# Side-chain replacements in a minibinder against 1-deoxy-D-xylulose-5-phosphate synthase

Target sequence, from bacterial 1-deoxy-D-xylulose-5-phosphate synthase: MTKSRIMYIEFKVDGLVGPARIGRVTFSKSGKTIYYRGKQFQSLKGSGFKANFYDVESGEEYWISGCRKDGDDTLYPGVPSVVEIDADVQEEYWTEIRGLPERAGEVQIGSRGKHTAGGREPE

Starting minibinder, 76 residues: SELEEELESLDKEKRKVSSAIYTTYMIIEDGKKNGSLTEKQISELSSILNALEPIHMYYNGKMEDVFEKIIVAEQQ

Here is the predicted structure of the unmutated complex.
């Protein structure tokens, strides 16, 4: 019940950076399994080139890390990503992790204006 | 804590390797797209990526080991 953390979870597809989410995860007692959104992840034990965890059921690879105060969470520093922030962690993430309470209403990191319907940012 | 300091120290070194990998990867990809690199040059740069990969994997693995210890300690 107190075994949760807010983490950065990036699905690795073809490129070095893939689509990502910030969400609340839990851990097995041994710390070897991460649970998130009904999936179980285990470590690649350093064998992954661009990933550190894999989905136990599908074998799909992920980069899963702690959330940095500066928000630069991708495996490769300074490389932008578009990140969705799960609704249940939005306030805590912005306020406690990023130290930016004025942004607590934001639902993603990165630009989505070019790809949203109508071409306008929600207000 | 000693574990958190170790994790931070590993992260600093790992991020240097991560940056080198990204830079080298982008040089290769841009060179392929715009035709500015020969096949021999691409092969030589790819050899740099191949040399960096085990170092990167080493740091990622060490960081995961340290993080796992932190998680176990927090659950005590």
């Amino acid at each position: 019940m107190t075994k949760s953390r807010i983490m950065y979870i990036e699905f690795k597809v073809d490129g070095l950076v893939g689509p990502a989410r910030i969400g609340r995860v839990t851990f097995s007692k041994s710390g070897k399994t991460i649970y998130y959104r009904g999936k179980q992840f285990q470590s690649l034990k350093g064998s992954g080139f661009k990933a550190n965890f894999y989905d136990v059921e599908s074998g799909e690879e992920y980069w899963i890390s702690g959330c940095r105060k500066d928000g630069d969470d991708t495996l490769y520093p300074g490389v932008p990503s578009v990140v969705e922030i799960d609704a249940d962690v939005q306030e805590e993430y912005w306020t406690e992790i990023r130290g930016l309470p004025e942004r607590a209403g934001e639902v993603q990191i990165g630009s989505r204006g070019k790809h949203t319907a109508g071409g306008r940012e929600p207000e | 804590s000693e574990l958190e300091e170790e994790l931070e120290s590993l992260d600093k070194e790992k991020r240097k390797v991560s940056s080198a990998i990204y830079t080298t990867y982008m040089i290769i990809e841009d060179g392929k797209k715009n035709g500015s690199l020969t096949e021999k040059q691409i092969s030589e740069l790819s050899s740099i990526l191949n040399a960096l990969e085990p170092i990167h994997m080493y740091y990622n693995g060490k960081m995961e080991d340290v993080f796992e210890k932190i998680i176990v300690a927090e659950q005590q």

The binder met the site with two helices. Helix 1 lay against target Leu16 and the loop bearing Leu75, Tyr76 and Pro77, beside the charged Arg68 and Asp72. Helix 2 ran from target Phe49 past Trp63 and Ser43 to Arg5, Met7 and Phe27.

All structures and outcomes here were computed, not measured. Each design was compared with the best so far, called the reference, and every replacement was in the binder.

## Design 1: p.Lys14Ser

Lys14, in helix 1, only grazed target Trp63 and Leu75. With p.Lys14Ser in place, the starting design was predicted to be outperformed, and the variant became the reference. Serine made no lasting contact, but binder Ser18 now packed against target Leu75. Removing a long, charged side chain may have let the helix settle.

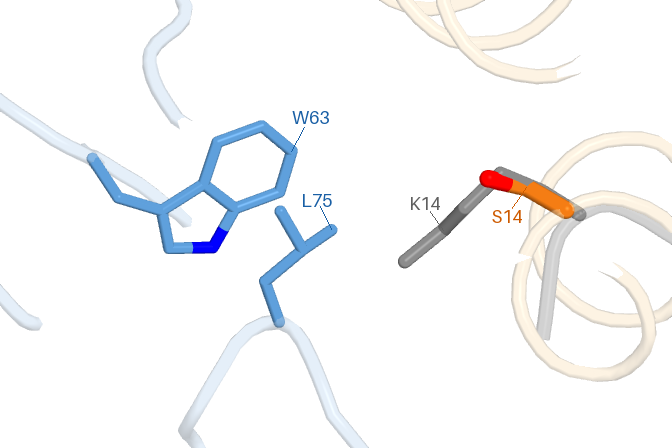
Close-up of p.Lys14Ser, with the old side chain gray, the new one orange, and target Trp63 and Leu75 blue. Throughout, dashed lines are the polar contacts of just the one model drawn; the text goes by what most predictions agree on, which may be fewer bonds.

## Design 2: p.Tyr25Phe

Tyr25, in helix 1, rested on target Leu16. The predicted binding call for p.Tyr25Phe was no change, so tyrosine stayed. Phenylalanine made the same contact, suggesting that the hydroxyl added little.

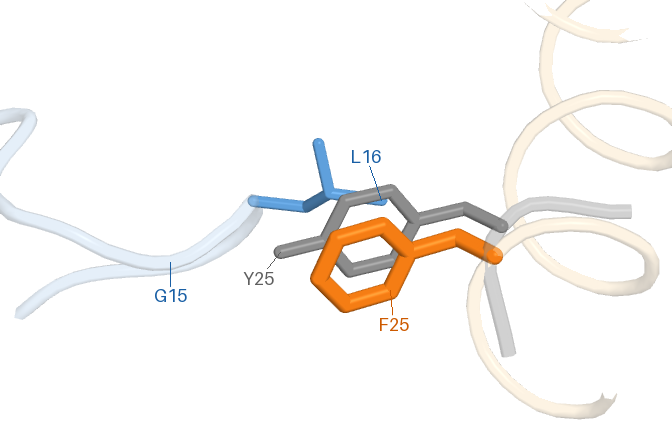
p.Tyr25Phe beside target Gly15 and Leu16.

## Design 3: p.Tyr22Trp

Tyr22, in helix 1, sat against target Leu16, Tyr76 and Val79. For the p.Tyr22Trp variant, the modelled interface bound about equally well, and the reference stood. The larger ring kept those partners and reached target Val17, while binder Glu68 stopped packing against target Lys32. Extra aromatic surface apparently brought no net benefit.

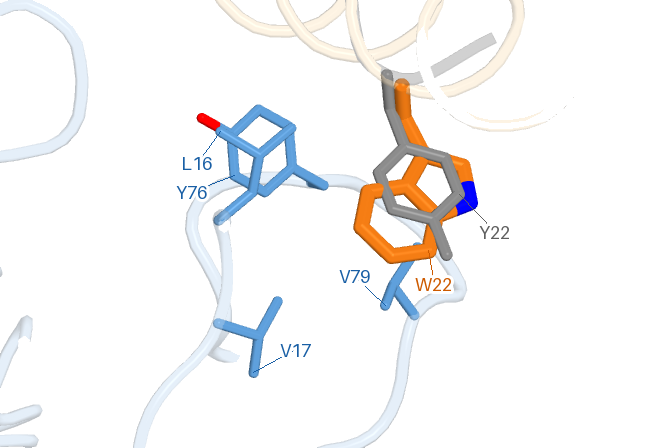
p.Tyr22Trp with target Leu16, Val17, Tyr76 and Val79.

## Design 4: p.Arg15Lys

Arg15, in helix 1, formed a salt bridge with target Asp72 and lay against Pro77 and the like-charged Arg68. In the computational screen, p.Arg15Lys was predicted to weaken binding greatly and was dropped. Lysine kept the salt bridge and hydrogen-bonded to the backbone of target Thr74, but left Arg68 and Pro77. Among other shifts, binder Asn60 lost target Trp63. Since the charge was conserved, lost packing was a likelier cause.

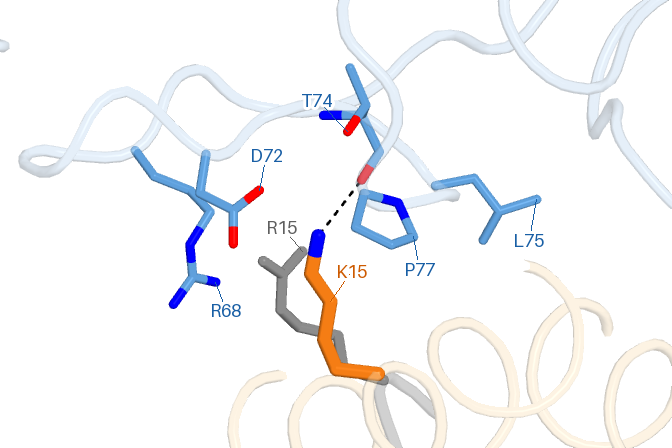
p.Arg15Lys with target Arg68, Asp72, Thr74 and Pro77.

## Design 5: p.Glu4Asp

Glu4, early in helix 1, brushed target Arg5. What p.Glu4Asp did in the model was leave binding much as it was, so it was not kept. The shorter aspartate had no stable partner, and the original contact was probably too marginal to matter.

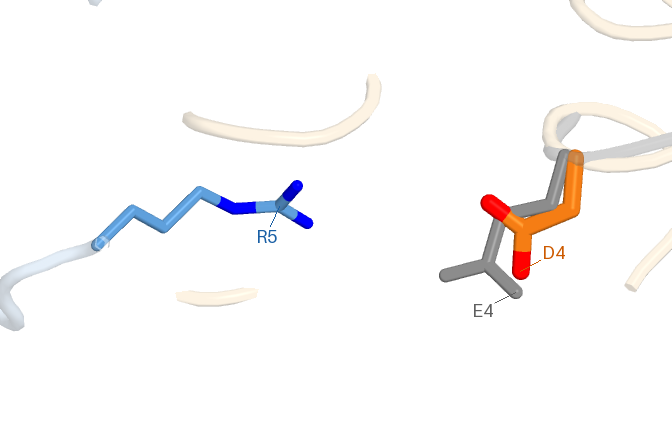
p.Glu4Asp near target Arg5.

## Design 6: p.Ile71Lys

Ile71, in helix 2, packed against target Arg5, Phe27 and Gly31. Predicted binding was sharply diminished by p.Ile71Lys, and isoleucine stayed. Lysine retained Phe27 and Gly31 but lost Arg5, and losses elsewhere included the salt bridge from binder Glu68 to target Lys32. A positive charge probably suited this spot poorly, with an aromatic ring and an arginine as neighbours.

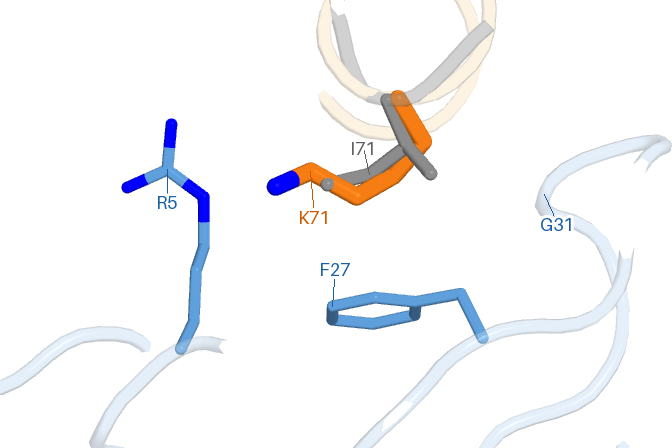
p.Ile71Lys with target Arg5, Phe27 and Gly31.

## Design 7: p.Glu64Ser

Glu64, in helix 2, hydrogen-bonded to target Ser43 and the Lys45 backbone and touched Asn52. With p.Glu64Ser, the design was predicted to outperform the reference and took its place. Serine kept only the Ser43 bond. The contacts did not explain the gain, though glutamate may have been costly to bury, since a charged group must shed tightly held water.

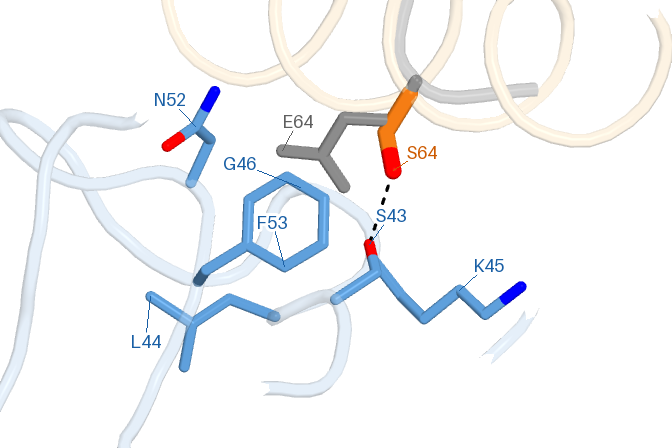
p.Glu64Ser with target Ser43, Lys45 and Asn52.

## Design 8: p.Asn34Asp

Asn34, in helix 1, had no persistent target contact. The computed call for p.Asn34Asp was no change in binding, and the reference remained. Aspartate also found no partner, presumably lying too far away for its charge to count.

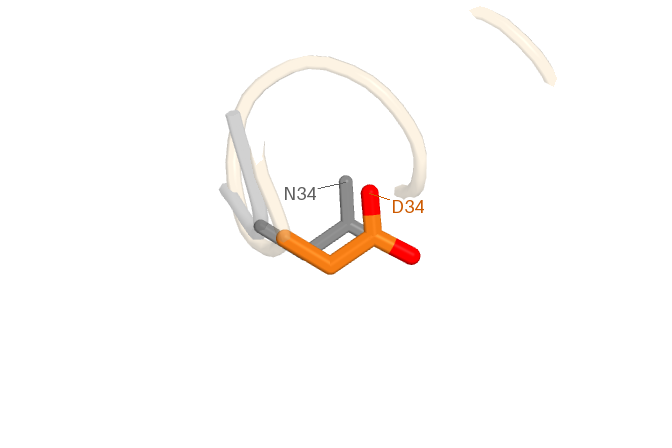
p.Asn34Asp, with no target residue near enough to draw.

## Design 9: p.Arg15Ile

Binder Arg15 still touched target Arg68 and Pro77 and paired with Asp72, and it now also bonded to the Asp72 and Thr74 backbones. The p.Arg15Ile variant was predicted to bind about as well, and arginine stayed. Isoleucine kept only Pro77, the partner lysine had lacked, hinting that this packing mattered more than the salt bridge. New contacts may also have compensated: binder Glu4 paired with target Arg5, and binder His56 reached target Phe49 and Tyr76.

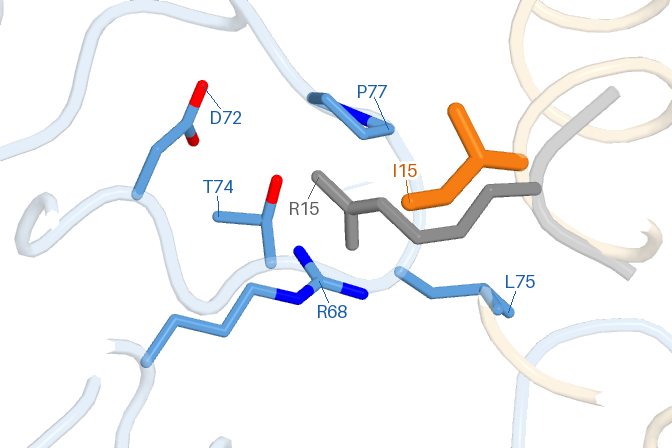
p.Arg15Ile with target Arg68, Asp72, Thr74 and Pro77.

## Design 10: p.Ser18Tyr

Ser18, in helix 1, nestled against target Leu75 and Tyr76 and hydrogen-bonded to the Leu75 backbone. The screen predicted that p.Ser18Tyr would weaken binding severely, so it was discarded. Tyrosine touched only Leu75, without the hydrogen bond. Binder Arg15 lost target Pro77, and binder His56 lost target Leu75, as though the bulky ring had pushed the loop away.

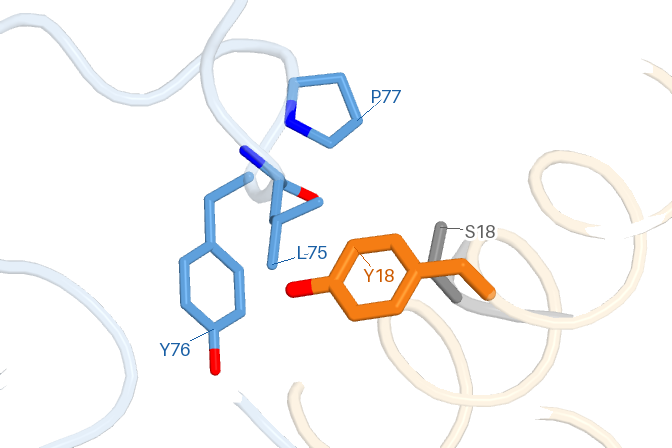
p.Ser18Tyr with target Leu75, Tyr76 and Pro77.

## Design 11: p.Gly61Ala

Gly61, in helix 2, lay just within reach of target Lys45 and Gly46. In essence, p.Gly61Ala left predicted binding as it was, and glycine stayed. Alanine touched them just as lightly, while binder Met57 lost target Gly48. There seemed to be room for a methyl group but no reward.

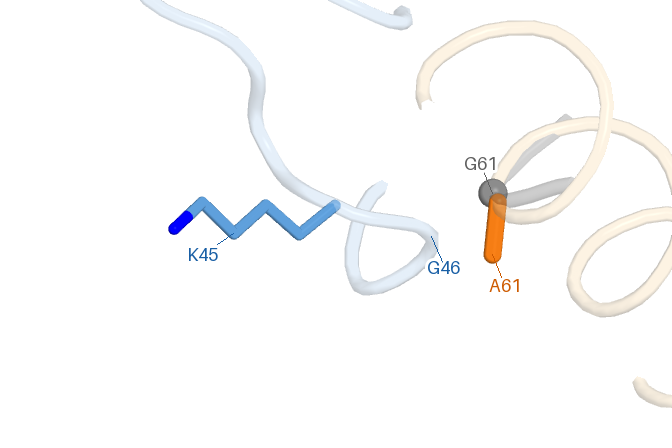
p.Gly61Ala near target Lys45 and Gly46.

## Design 12: p.Ser64Val

Binder Ser64 hydrogen-bonded to target Ser43. Computed binding was essentially unaffected by p.Ser64Val, and serine was retained. Valine traded the bond for packing against target Asn52 and Phe53. That both served suggested that the earlier gain came from removing glutamate's length or charge.

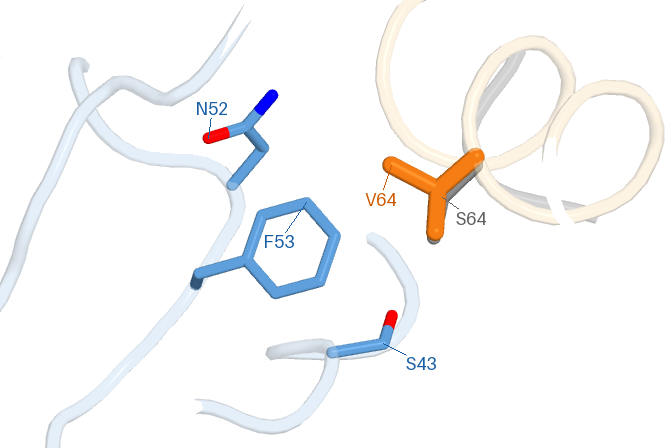
p.Ser64Val with target Ser43, Asn52 and Phe53.

## Design 13: p.Met57Asn

Met57, in helix 2, stretched along the target loop from Gly46 to Phe49. With p.Met57Asn, the reference was matched in predicted binding and kept its place. Asparagine touched only Gly46 but hydrogen-bonded to its backbone, perhaps offsetting the lost packing.

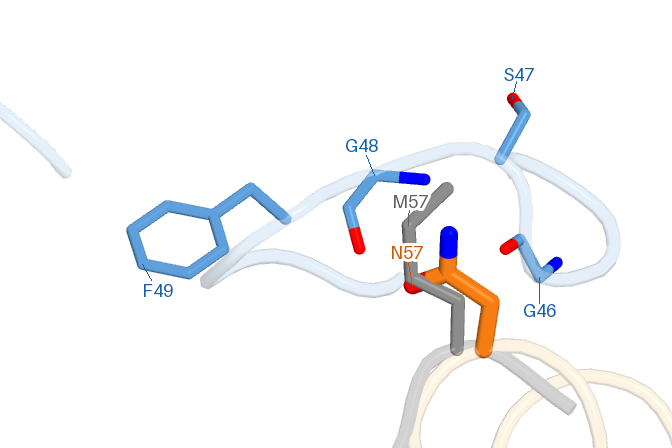
p.Met57Asn with target Gly46, Ser47, Gly48 and Phe49.

## Design 14: p.His56Gln

His56, in helix 2, leaned on target Leu75. The predicted binding call for p.His56Gln was a gain, making this the new reference. Glutamine touched both Leu75 and Phe49 of the target. Binder Ser19 gained target Pro77, although binder Arg15 lost its bond to the backbone of target Asp72. The flexible side chain may have fitted between the two target loops better than a rigid ring.

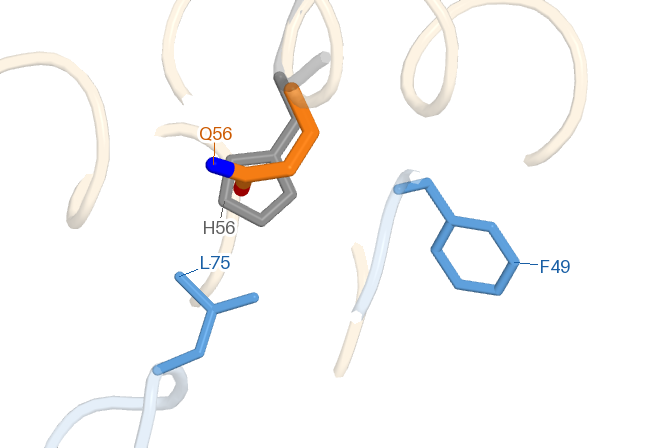
p.His56Gln with target Phe49 and Leu75.

## Design 15: p.Ser1Asn

Ser1, at the binder's amino terminus, had no regular target partner. In the screen, p.Ser1Asn was predicted to leave binding unchanged and was not adopted. Asparagine likewise stayed clear of the target, which probably explained the result.

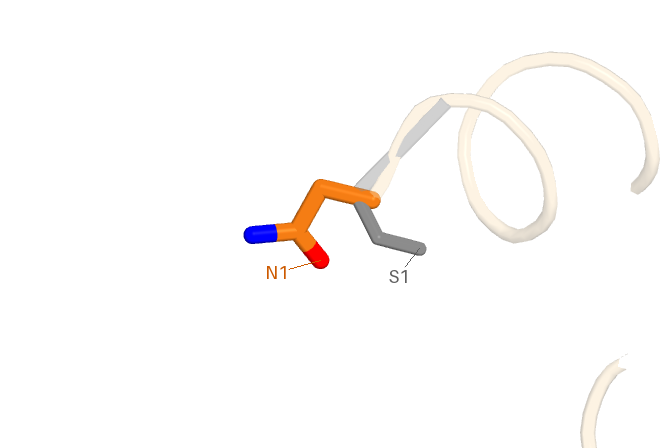
p.Ser1Asn, with no target residue within drawing range.

## Design 16: p.Tyr22Gln

Binder Tyr22 still lay against target Leu16, Tyr76 and Val79. What p.Tyr22Gln did was reduce predicted binding, so tyrosine stayed. Glutamine touched target Tyr76 and Gly78 but lost Leu16 and Val79, and binder Arg15 and Ser19 both came off target Pro77. A polar amide probably covered this hydrophobic patch less well than a ring.

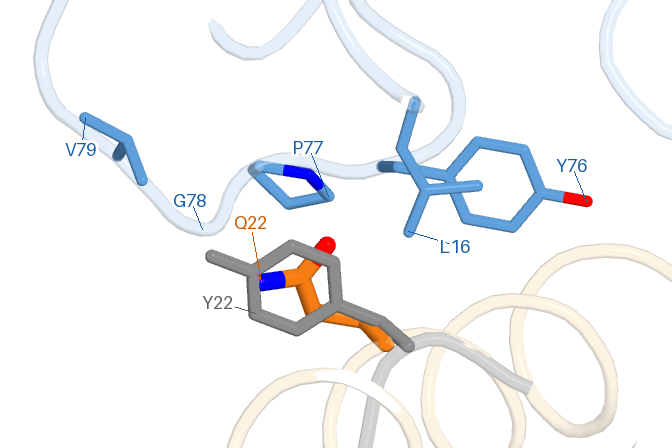
p.Tyr22Gln with target Leu16, Tyr76, Pro77, Gly78 and Val79.

## Design 17: p.Tyr22Trp

Tryptophan again replaced binder Tyr22 against target Leu16, Tyr76 and Val79, now in a binder carrying Gln56 and Ser64. For this variant, the modelled interface bound no differently, and the reference stood. Tryptophan kept the same partners, suggesting that either ring sufficed.

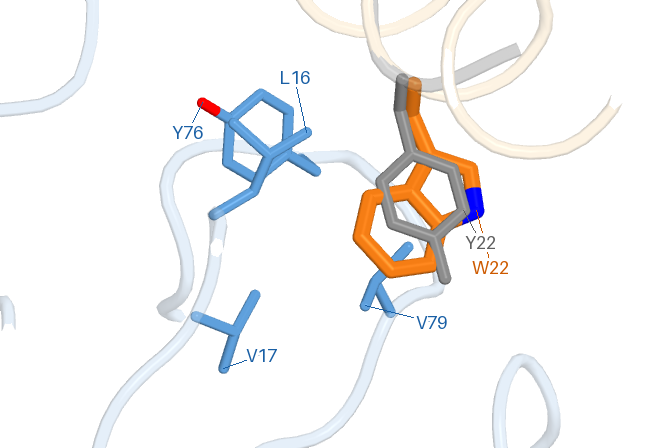
p.Tyr22Trp beside target Leu16, Val17, Tyr76 and Val79.

## The final design and what the target wanted

The best design carried p.Lys14Ser, p.His56Gln and p.Glu64Ser. It was predicted to bind far better than the start, and its interface was modelled with confidence.

Final sequence: SELEEELESLDKESRKVSSAIYTTYMIIEDGKKNGSLTEKQISELSSILNALEPIQMYYNGKMSDVFEKIIVAEQQ

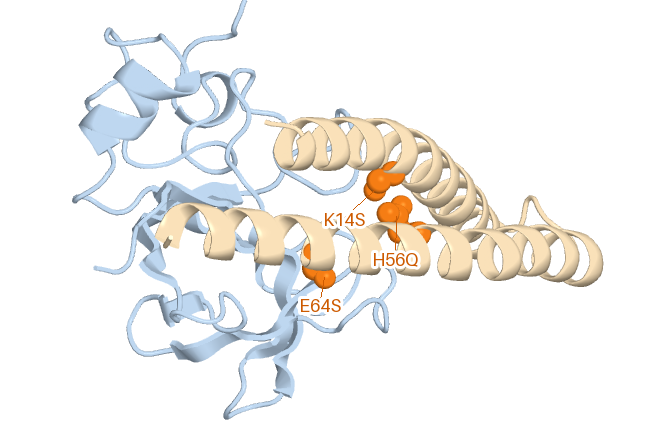
The final complex, with the target pale blue, the binder pale orange and side chains that differ from the start as orange spheres.

On binder helix 1, the predictions favored close packing against target Leu16 and the Leu75 to Val79 loop. That meant serine over lysine at 14, arginine or isoleucine at 15 to reach target Pro77, a small, hydrogen-bonding serine at 18, and an aromatic ring at 22. Tyrosine and phenylalanine served equally at 25.

On helix 2, they favored glutamine at 56 between target Phe49 and Leu75, a compact, uncharged residue at 64, and hydrophobic isoleucine at 71 against target Phe27. Binder Phe67 and the salt bridges from binder Asp11, Glu68 and Glu74 also belonged to the interface, but these positions were never varied.

The predictions argued most strongly against lysine at 15 or 71 and a bulky ring at 18, and also against glutamine at 22. Replacements at or beyond the interface edge, at 1, 4, 34 and 61, made little predicted difference.